The target is an oligoketide cyclase from Parvularculaceae: MGHHQERTFVPFTPTQMFDLVAAVEDYPRFIPWIEALRVKERKAEHLVADMIVKYTIFRESFRSRVALDRPNMAIDVDYIRGPLKSLSNHWRFEKEPNGCTIDFCIDFEFKNPLLQTVANQLIDKAFRRLSSAFTDEAHRRYQPIAATASKTA

The starting design is a 68-residue minibinder: MFFFIIFFIPEWVEKSDEEDDSEEEKKLRKLARKAIEDYMKNYGYSKKYVAEFDKDEDSGDPVYRRPQ

Folding the sequences together gives this model.
């Protein structure tokens, strides 16, 4: 069983980052490896999506349920089917004076024990790769909370 | 969404700068290559769901694709 948790500050509001993560239909445009995404169900408080993830000869399909909890600035993702044994992740968007702290947690289990061992040692690098994709997209989409809100240390 | 951790591994292996790798990184890359090979031997499961995705276009559900 693999686990990773990280808190990351971004100079954007919790609502902006919630909206960015929740907009799964935009993922193929800015997240590496995502070839296609189909929204199977969309309700006010959740969605179900199928996605194709591809890298070189690897092509896999995932189905996920995404719970959207805007009152609590929380997104919870559960794994319905795909190549993994299990997967869940949890996003919390906490308000800060000059932005947002994103509290992210993931639990993952591969069917293949060698992949599990490697993934456990690479999860930090993988997270940085994903975090960069979201942060870069936020900068393209929004104006950061800038120097007018800055404080001296 | 963190579903693609499985695909970070082969990308990381291919993009390595082996001249700058530590001995620990070299060992991890060797293990990763072995893990990828082992995964490939069992790569029948995912083809079913990939084929289902391709066939599901008749459902009318909206599809968003990676631009060129």
């Amino acid at each position: 069983m693999g686990h990773h948790q990280e808190r990351t500050f971004v100079p954007f509001t919790p609502t902006q980052m919630f909206d960015l993560v929740a907009a799964v239909e935009d993922y193929p445009r800015f997240i590496p490896w995502i070839e296609a995404l189909r929204v199977k169900e969309r309700k006010a408080e959740h969605l179900v999506a199928d996605m194709i993830v591809k890298y070189t000869i690897f092509r896999e399909s995932f189905r996920s349920r995404v719970a959207l909890d805007r009152p609590n600035m929380a997104i919870d993702v559960d794994y319905i089917r795909g190549p993994l044994k299990s997967l869940s992740n949890h996003w919390r968007f906490e308000k800060e004076p000059n932005g947002c702290t994103i509290d992210f947690c993931i639990d993952f289990e591969f069917k293949n024990p060698l992949l599990q061992t490697v993934a456990n040692q690479l999860i930090d690098k993988a997270f940085r790769r994903l975090s960069s994709a979201f942060t870069d997209e936020a900068h393209r989409r929004y104006q950061p909370i800038a120097a007018t809100a800055s404080k001296t240390a | 969404m963190f579903f693609f951790i499985i695909f970070f591994i082969p990308e990381w292996v291919e993009k390595s700068d082996e001249e700058d790798d530590s001995e620990e990184e070299k060992k991890l890359r060797k293990l990763a290559r072995k893990a990828i090979e082992d995964y490939m031997k069992n790569y029948g499961y995912s083809k079913k769901y990939v084929a289902e995705f391709d066939k599901d276009e008749d459902s009318g559900d909206p599809v968003y694709r990676r631009p060129q």

The site is a largely hydrophobic cavity with a charged rim. The binder's N-terminus and first helix lie inside, among target side chains such as Trp33, Met51, Phe62, Phe104, Phe110 and Leu130. Its second helix rests against target Leu114, Leu115, Val118 and Leu122, its third crosses the rim near target Arg59, Glu60 and Arg81, and its tail runs beside the target strand from Glu35 to Val39.

All structures and binding outcomes here are computed, not measured. Each variant is made from the best design so far and compared with it, and a mutation is carried forward only if it improves predicted binding.

## Lys47→Arg

Binder Lys47, in the third helix, has no lasting contact with the target. For Lys47→Arg, the predicted outcome is essentially no change in affinity. The arginine hydrogen-bonds to the backbone of target Arg59 but also brings its positive charge near that residue's own, so the two effects may cancel.

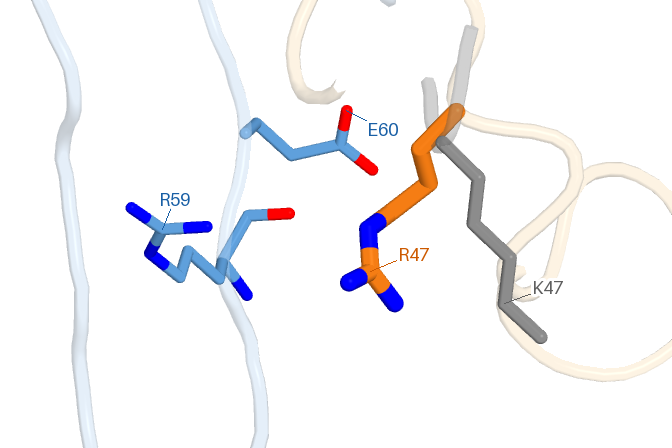
Binder Lys47→Arg beside target Arg59 and Glu60, with the old side chain gray, the new one orange and target residues blue. These views use one predicted model apiece and draw its polar contacts as dashes; the text counts only contacts that most of the models share.

## Tyr64→Val

Binder Tyr64, in the tail strand, lies against target Glu25 and pairs its backbone with that of target Leu37. Introduce Tyr64→Val and predicted binding hardly shifts. Valine keeps both interactions and also touches target Pro28. It suits a strand well, and the backbone pairing probably has no need of an aromatic ring.

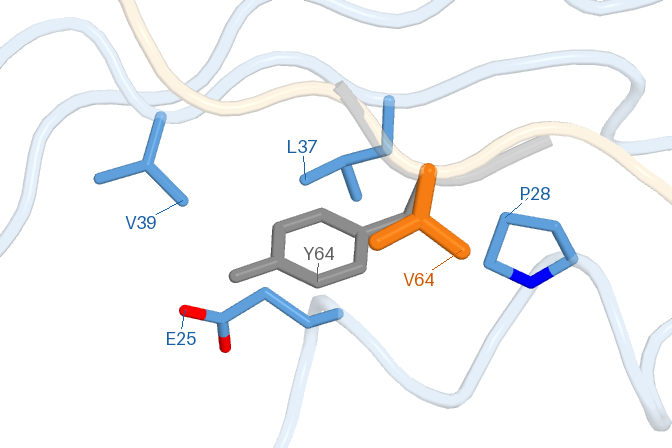
Binder Tyr64→Val with target Glu25, Pro28, Leu37 and Val39.

## Pro62→Leu

Binder Pro62, in the loop before the tail strand, makes a backbone hydrogen bond with target Val39. Pro62→Leu makes for a far worse binder in the prediction, and proline stays. The variant cannot be placed reliably on the target, so there are no new contacts to interpret. Proline restricts backbone rotation, and one plausible reading is that it holds this loop in a shape that presents the tail to the target.

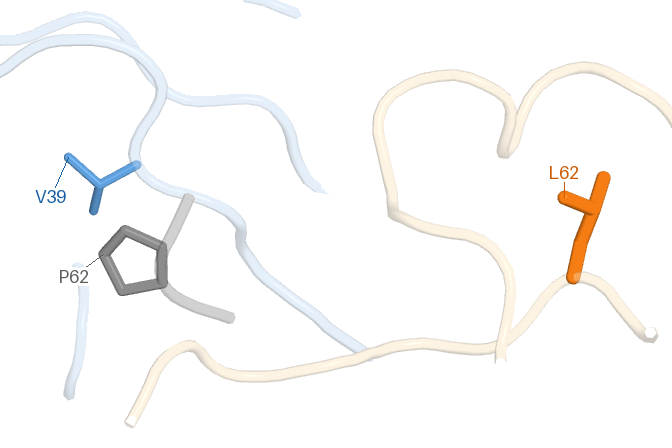
Binder Pro62→Leu near target Val39, with the variant superimposed on the earlier design's pose.

## Val50→Ala

Binder Val50, in the third helix, sits against target Ile52, Arg59, Glu60 and Ser61. Val50→Ala is a probable wash for predicted binding. Alanine only grazes target Ile52, Arg59 and Ser61, which suggests that valine's packing on this mostly polar patch contributes little.

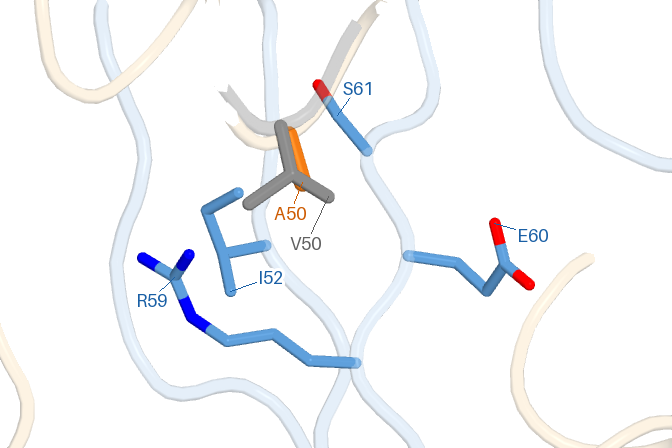
Binder Val50→Ala with target Ile52, Arg59, Glu60 and Ser61.

## Phe2→Leu

Binder Phe2 reaches into the cavity among target Phe104, Ile106, Phe127 and Leu130. The computed effect of Phe2→Leu on binding is neutral. Leucine retains those partners and adds target Ile123. The pocket appears to accept a bulky hydrophobic side chain whether it is aromatic or aliphatic.

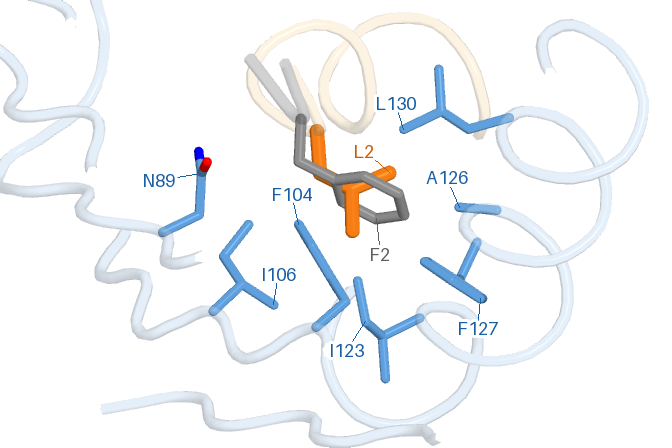
Binder Phe2→Leu among target Phe104, Ile106, Ile123, Phe127 and Leu130.

## Ser46→Ala

Binder Ser46, in the third helix, hydrogen-bonds to target Glu60. Ser46→Ala is predicted to be neutral for binding. Without the hydroxyl the bond disappears, and alanine scarcely reaches the glutamate. Such a bond may be worth little overall because both partners could otherwise bond to water.

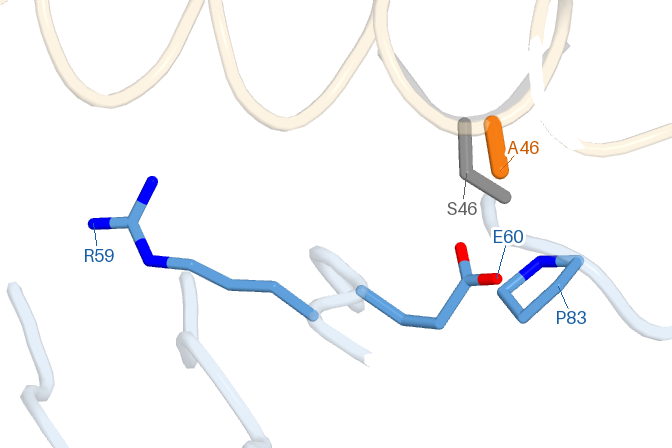
Binder Ser46→Ala near target Arg59, Glu60 and Pro83.

## Tyr45→Ile

Binder Tyr45, also in the third helix, leans on Pro83 in a target loop. With Tyr45→Ile, predicted affinity stays about where it was. Isoleucine finds no consistent partner on the target. Aromatic rings often pair well with proline, but this particular contact seems dispensable.

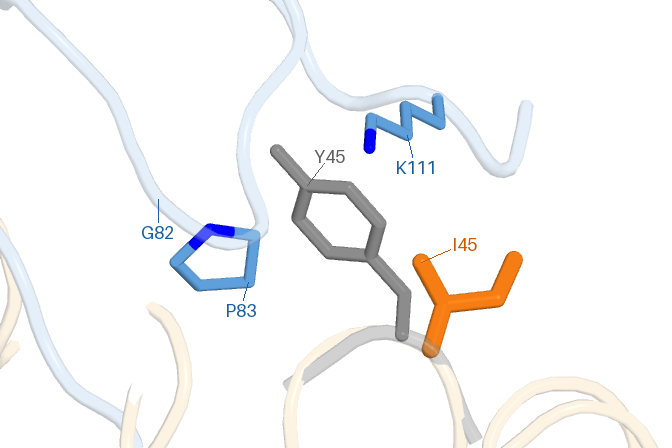
Binder Tyr45→Ile with target Gly82, Pro83 and Lys111.

## Asp61→Ile

Binder Asp61, in the loop after the third helix, touches target Arg38 and forms a salt bridge with target Lys40. Make the mutation Asp61→Ile and the result is no real shift in modelled binding. Isoleucine still meets target Arg38, but the salt bridge goes, as does the backbone bond between binder Pro62 and target Val39. Neither seems essential, so losing that backbone bond is unlikely by itself to explain Pro62→Leu.

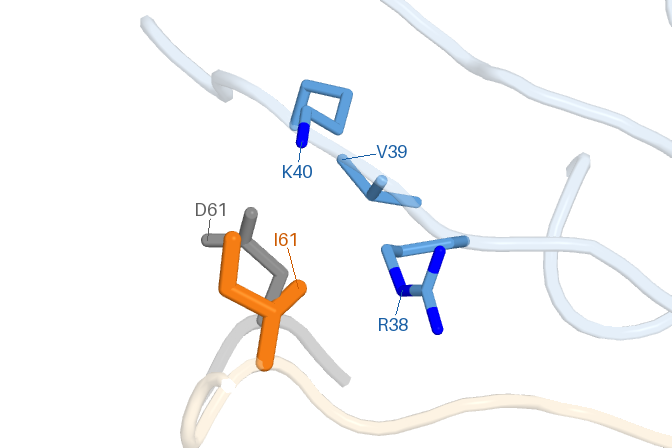
Binder Asp61→Ile beside target Arg38, Val39 and Lys40.

## Asp56→Ser

Binder Asp56, in the third helix, forms salt bridges with target Arg38 and Lys40 while lying near the negative charge of target Asp50. Asp56→Ser makes for an essentially unchanged binder in the prediction. Serine only brushes target Arg38. Relief from repulsion may offset the lost attraction.

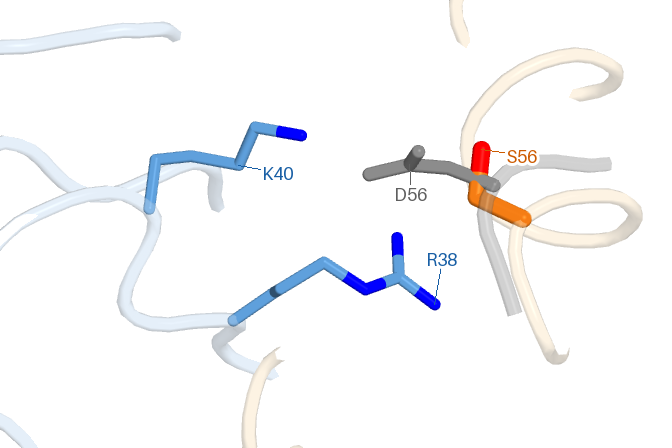
Binder Asp56→Ser with target Arg38 and Lys40.

## Tyr49→His

Binder Tyr49, in the third helix, lies against target Arg81. Tyr49→His is computed to be a wash. Histidine gives up that contact and makes only a glancing one with target Ser61, suggesting that the tyrosine ring adds little here.

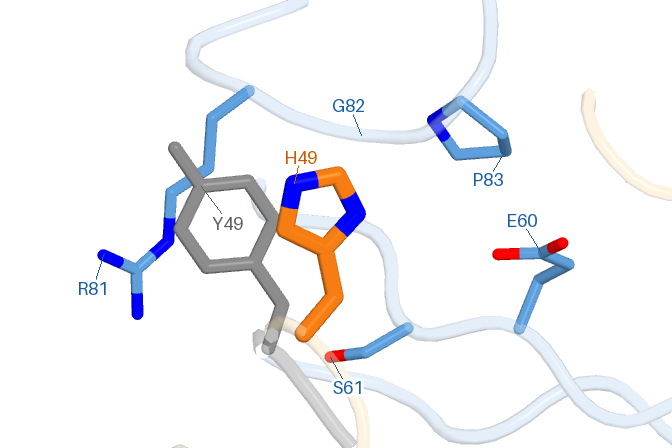
Binder Tyr49→His near target Ser61, Arg81, Gly82 and Pro83.

## Asp61→Glu

The best design so far, still the starting one, has binder Asp61 against target Arg38 and Lys40. The predicted effect of Asp61→Glu is neutral. Glutamate preserves both contacts, including the salt bridge to the lysine, while binder Asp56 loses its bridge to target Arg38. With aspartate, glutamate and isoleucine faring alike, charge at position 61 does not appear decisive.

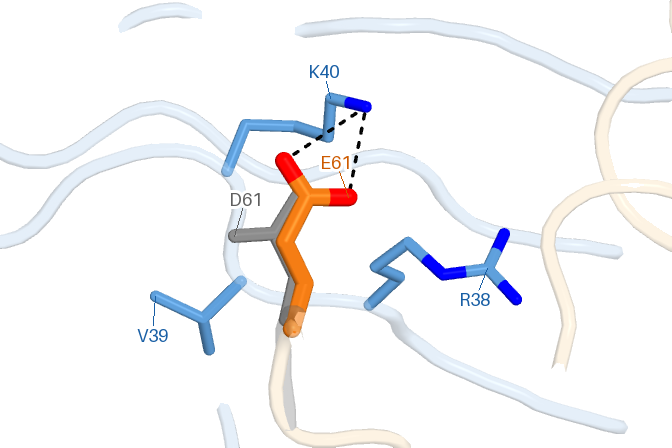
Binder Asp61→Glu beside target Arg38, Val39 and Lys40.

## Asp38→Gln

Binder Asp38, in the second helix, touches target Leu114. Asp38→Gln is neutral for predicted binding. Glutamine instead hydrogen-bonds to target Asn112, and binder Leu31 picks up contact with target Leu114. This looks like an exchange of interactions of similar worth.

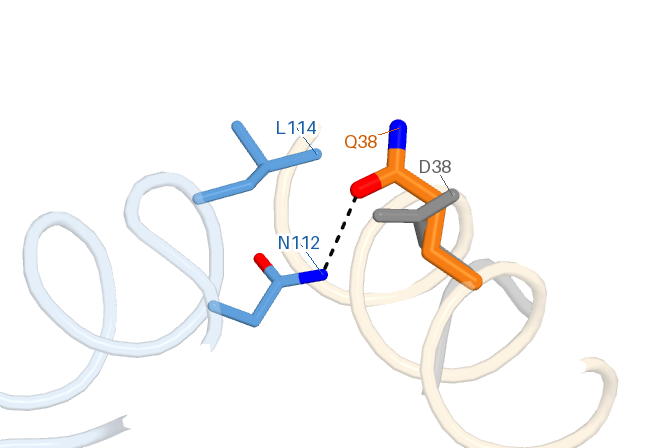
Binder Asp38→Gln with target Asn112 and Leu114.

## Tyr49→Leu

Binder Tyr49 still rests on target Arg81. For Tyr49→Leu, the predicted outcome is a gain of affinity, and this variant becomes the best design so far.

Leucine contacts both target Arg81 and Gly82. Its branched, nonpolar side chain may fit the arginine's aliphatic stem and the adjoining backbone better than the flat rings of tyrosine or histidine. Contacts also move elsewhere: binder Ile6 gains target Phe62 and binder Arg66 gains target Pro32, while binder Phe8 leaves target Arg129 and binder Glu11 leaves target Trp33. The benefit may therefore not be wholly local.

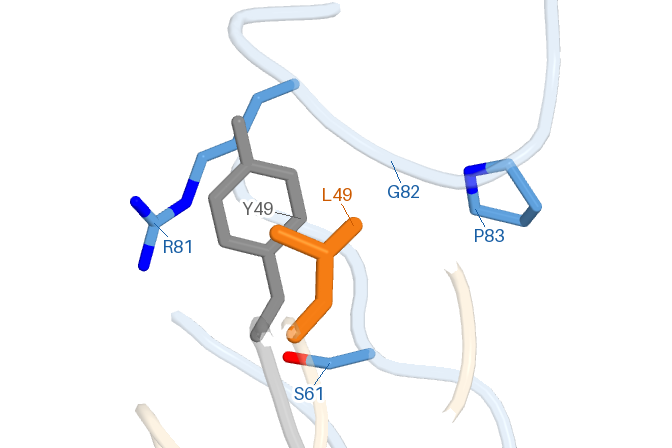
Binder Tyr49→Leu near target Ser61, Arg81, Gly82 and Pro83.

## Phe8→Tyr

In the design carrying Leu49, binder Phe8 in the first helix lies against target Leu122, Lys125 and Ala126. Introduce Phe8→Tyr and expected binding is much the same. Tyrosine adds target Trp33 and Arg129, and binder Glu11 regains its hydrogen bond to that tryptophan. Losses elsewhere may balance this: binder Ile6 parts from target Phe62, and binder Asp38 loses a hydrogen bond that it makes to target Asn112 in the Leu49 design. Phenylalanine stays.

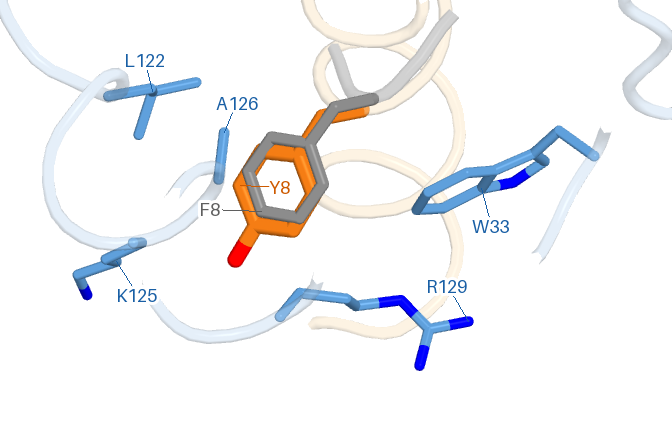
Binder Phe8→Tyr among target Trp33, Leu122, Lys125, Ala126 and Arg129.

## Ile5→Leu

Binder Ile5, in the first helix, now touches target Phe110, Ala119 and Ile123. Ile5→Leu makes for a binder of about the same predicted strength and is not kept. Leucine trades target Ala119 for Phe108 and holds on to the other partners. The two isomers probably fill this hydrophobic space about equally well.

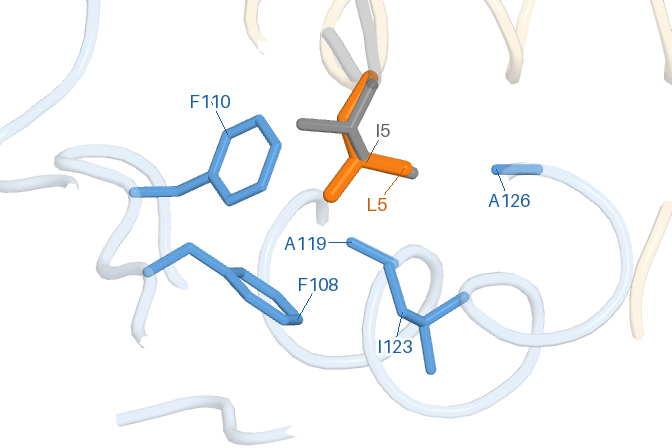
Binder Ile5→Leu with target Phe108, Phe110, Ala119 and Ile123.

## Phe7→Ile

Binder Phe7, in the first helix, sits against target Trp33, Val53 and Tyr55 in the best design so far. Phe7→Ile is a predicted improvement and is carried forward. Isoleucine touches the same residues, while binder Ile5 loses target Ile123 and binder Tyr39 and Tyr43 lose target Phe58. These contacts do not explain the gain, though a smaller hydrophobic side chain might sit here with less strain.

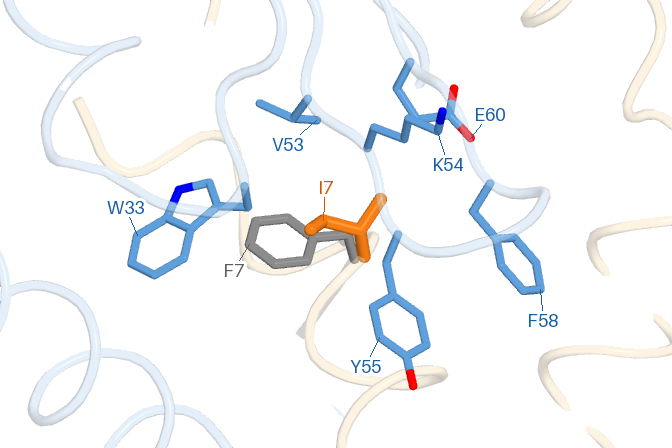
Binder Phe7→Ile among target Trp33, Val53, Tyr55 and Phe58.

## What the target wants

The best design overall carries Tyr49→Leu and Phe7→Ile. It is predicted to bind far better than the starting design, and its interface is modelled with confidence.

Its sequence is: MFFFIIIFIPEWVEKSDEEDDSEEEKKLRKLARKAIEDYMKNYGYSKKLVAEFDKDEDSGDPVYRRPQ

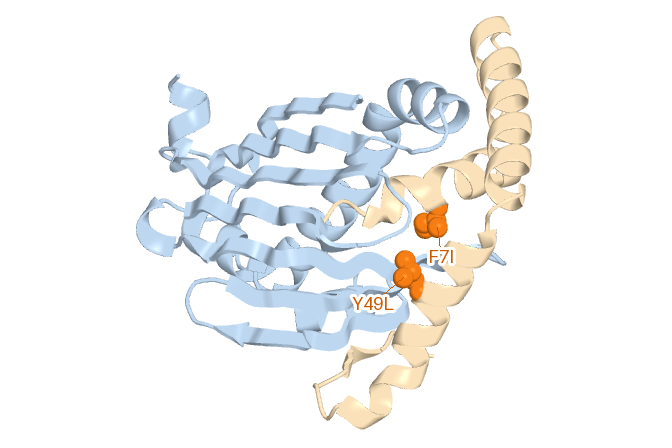
The whole final complex, with the target pale blue, the binder pale orange, and binder Ile7 and Leu49 as orange spheres.

The predictions favor a hydrophobic segment, binder positions 1 to 9, filling the cavity. It need not be aromatic at every ring position: isoleucine beats phenylalanine at 7, against target Trp33, Val53 and Tyr55, and leucine matches it at 2. Leucine at 5 and tyrosine at 8 are tolerated. On the rim, position 49 does best with leucine, of the side chains tried, against target Arg81 and Gly82.

The modelled interface also rests on binder Met1, Phe3 and Phe4 in the cavity, binder Leu28, Leu31 and Ala35 along the target helix around Val118, and binder Phe53 near target Arg38 and Ile52. None of these is tested by mutation. The tail pairs through its backbone at positions 64 and 66 with target Leu37 and Glu35, and either tyrosine or valine serves at 64.

The predictions favor keeping binder Pro62, since leucine there brings the only large loss. Single changes to charges or hydrogen bonds at binder positions 38, 46, 47, 56 and 61 bring no predicted gain, and added contacts alone are a poor guide. The computed improvements come from replacing a ring with a branched aliphatic side chain at positions 7 and 49.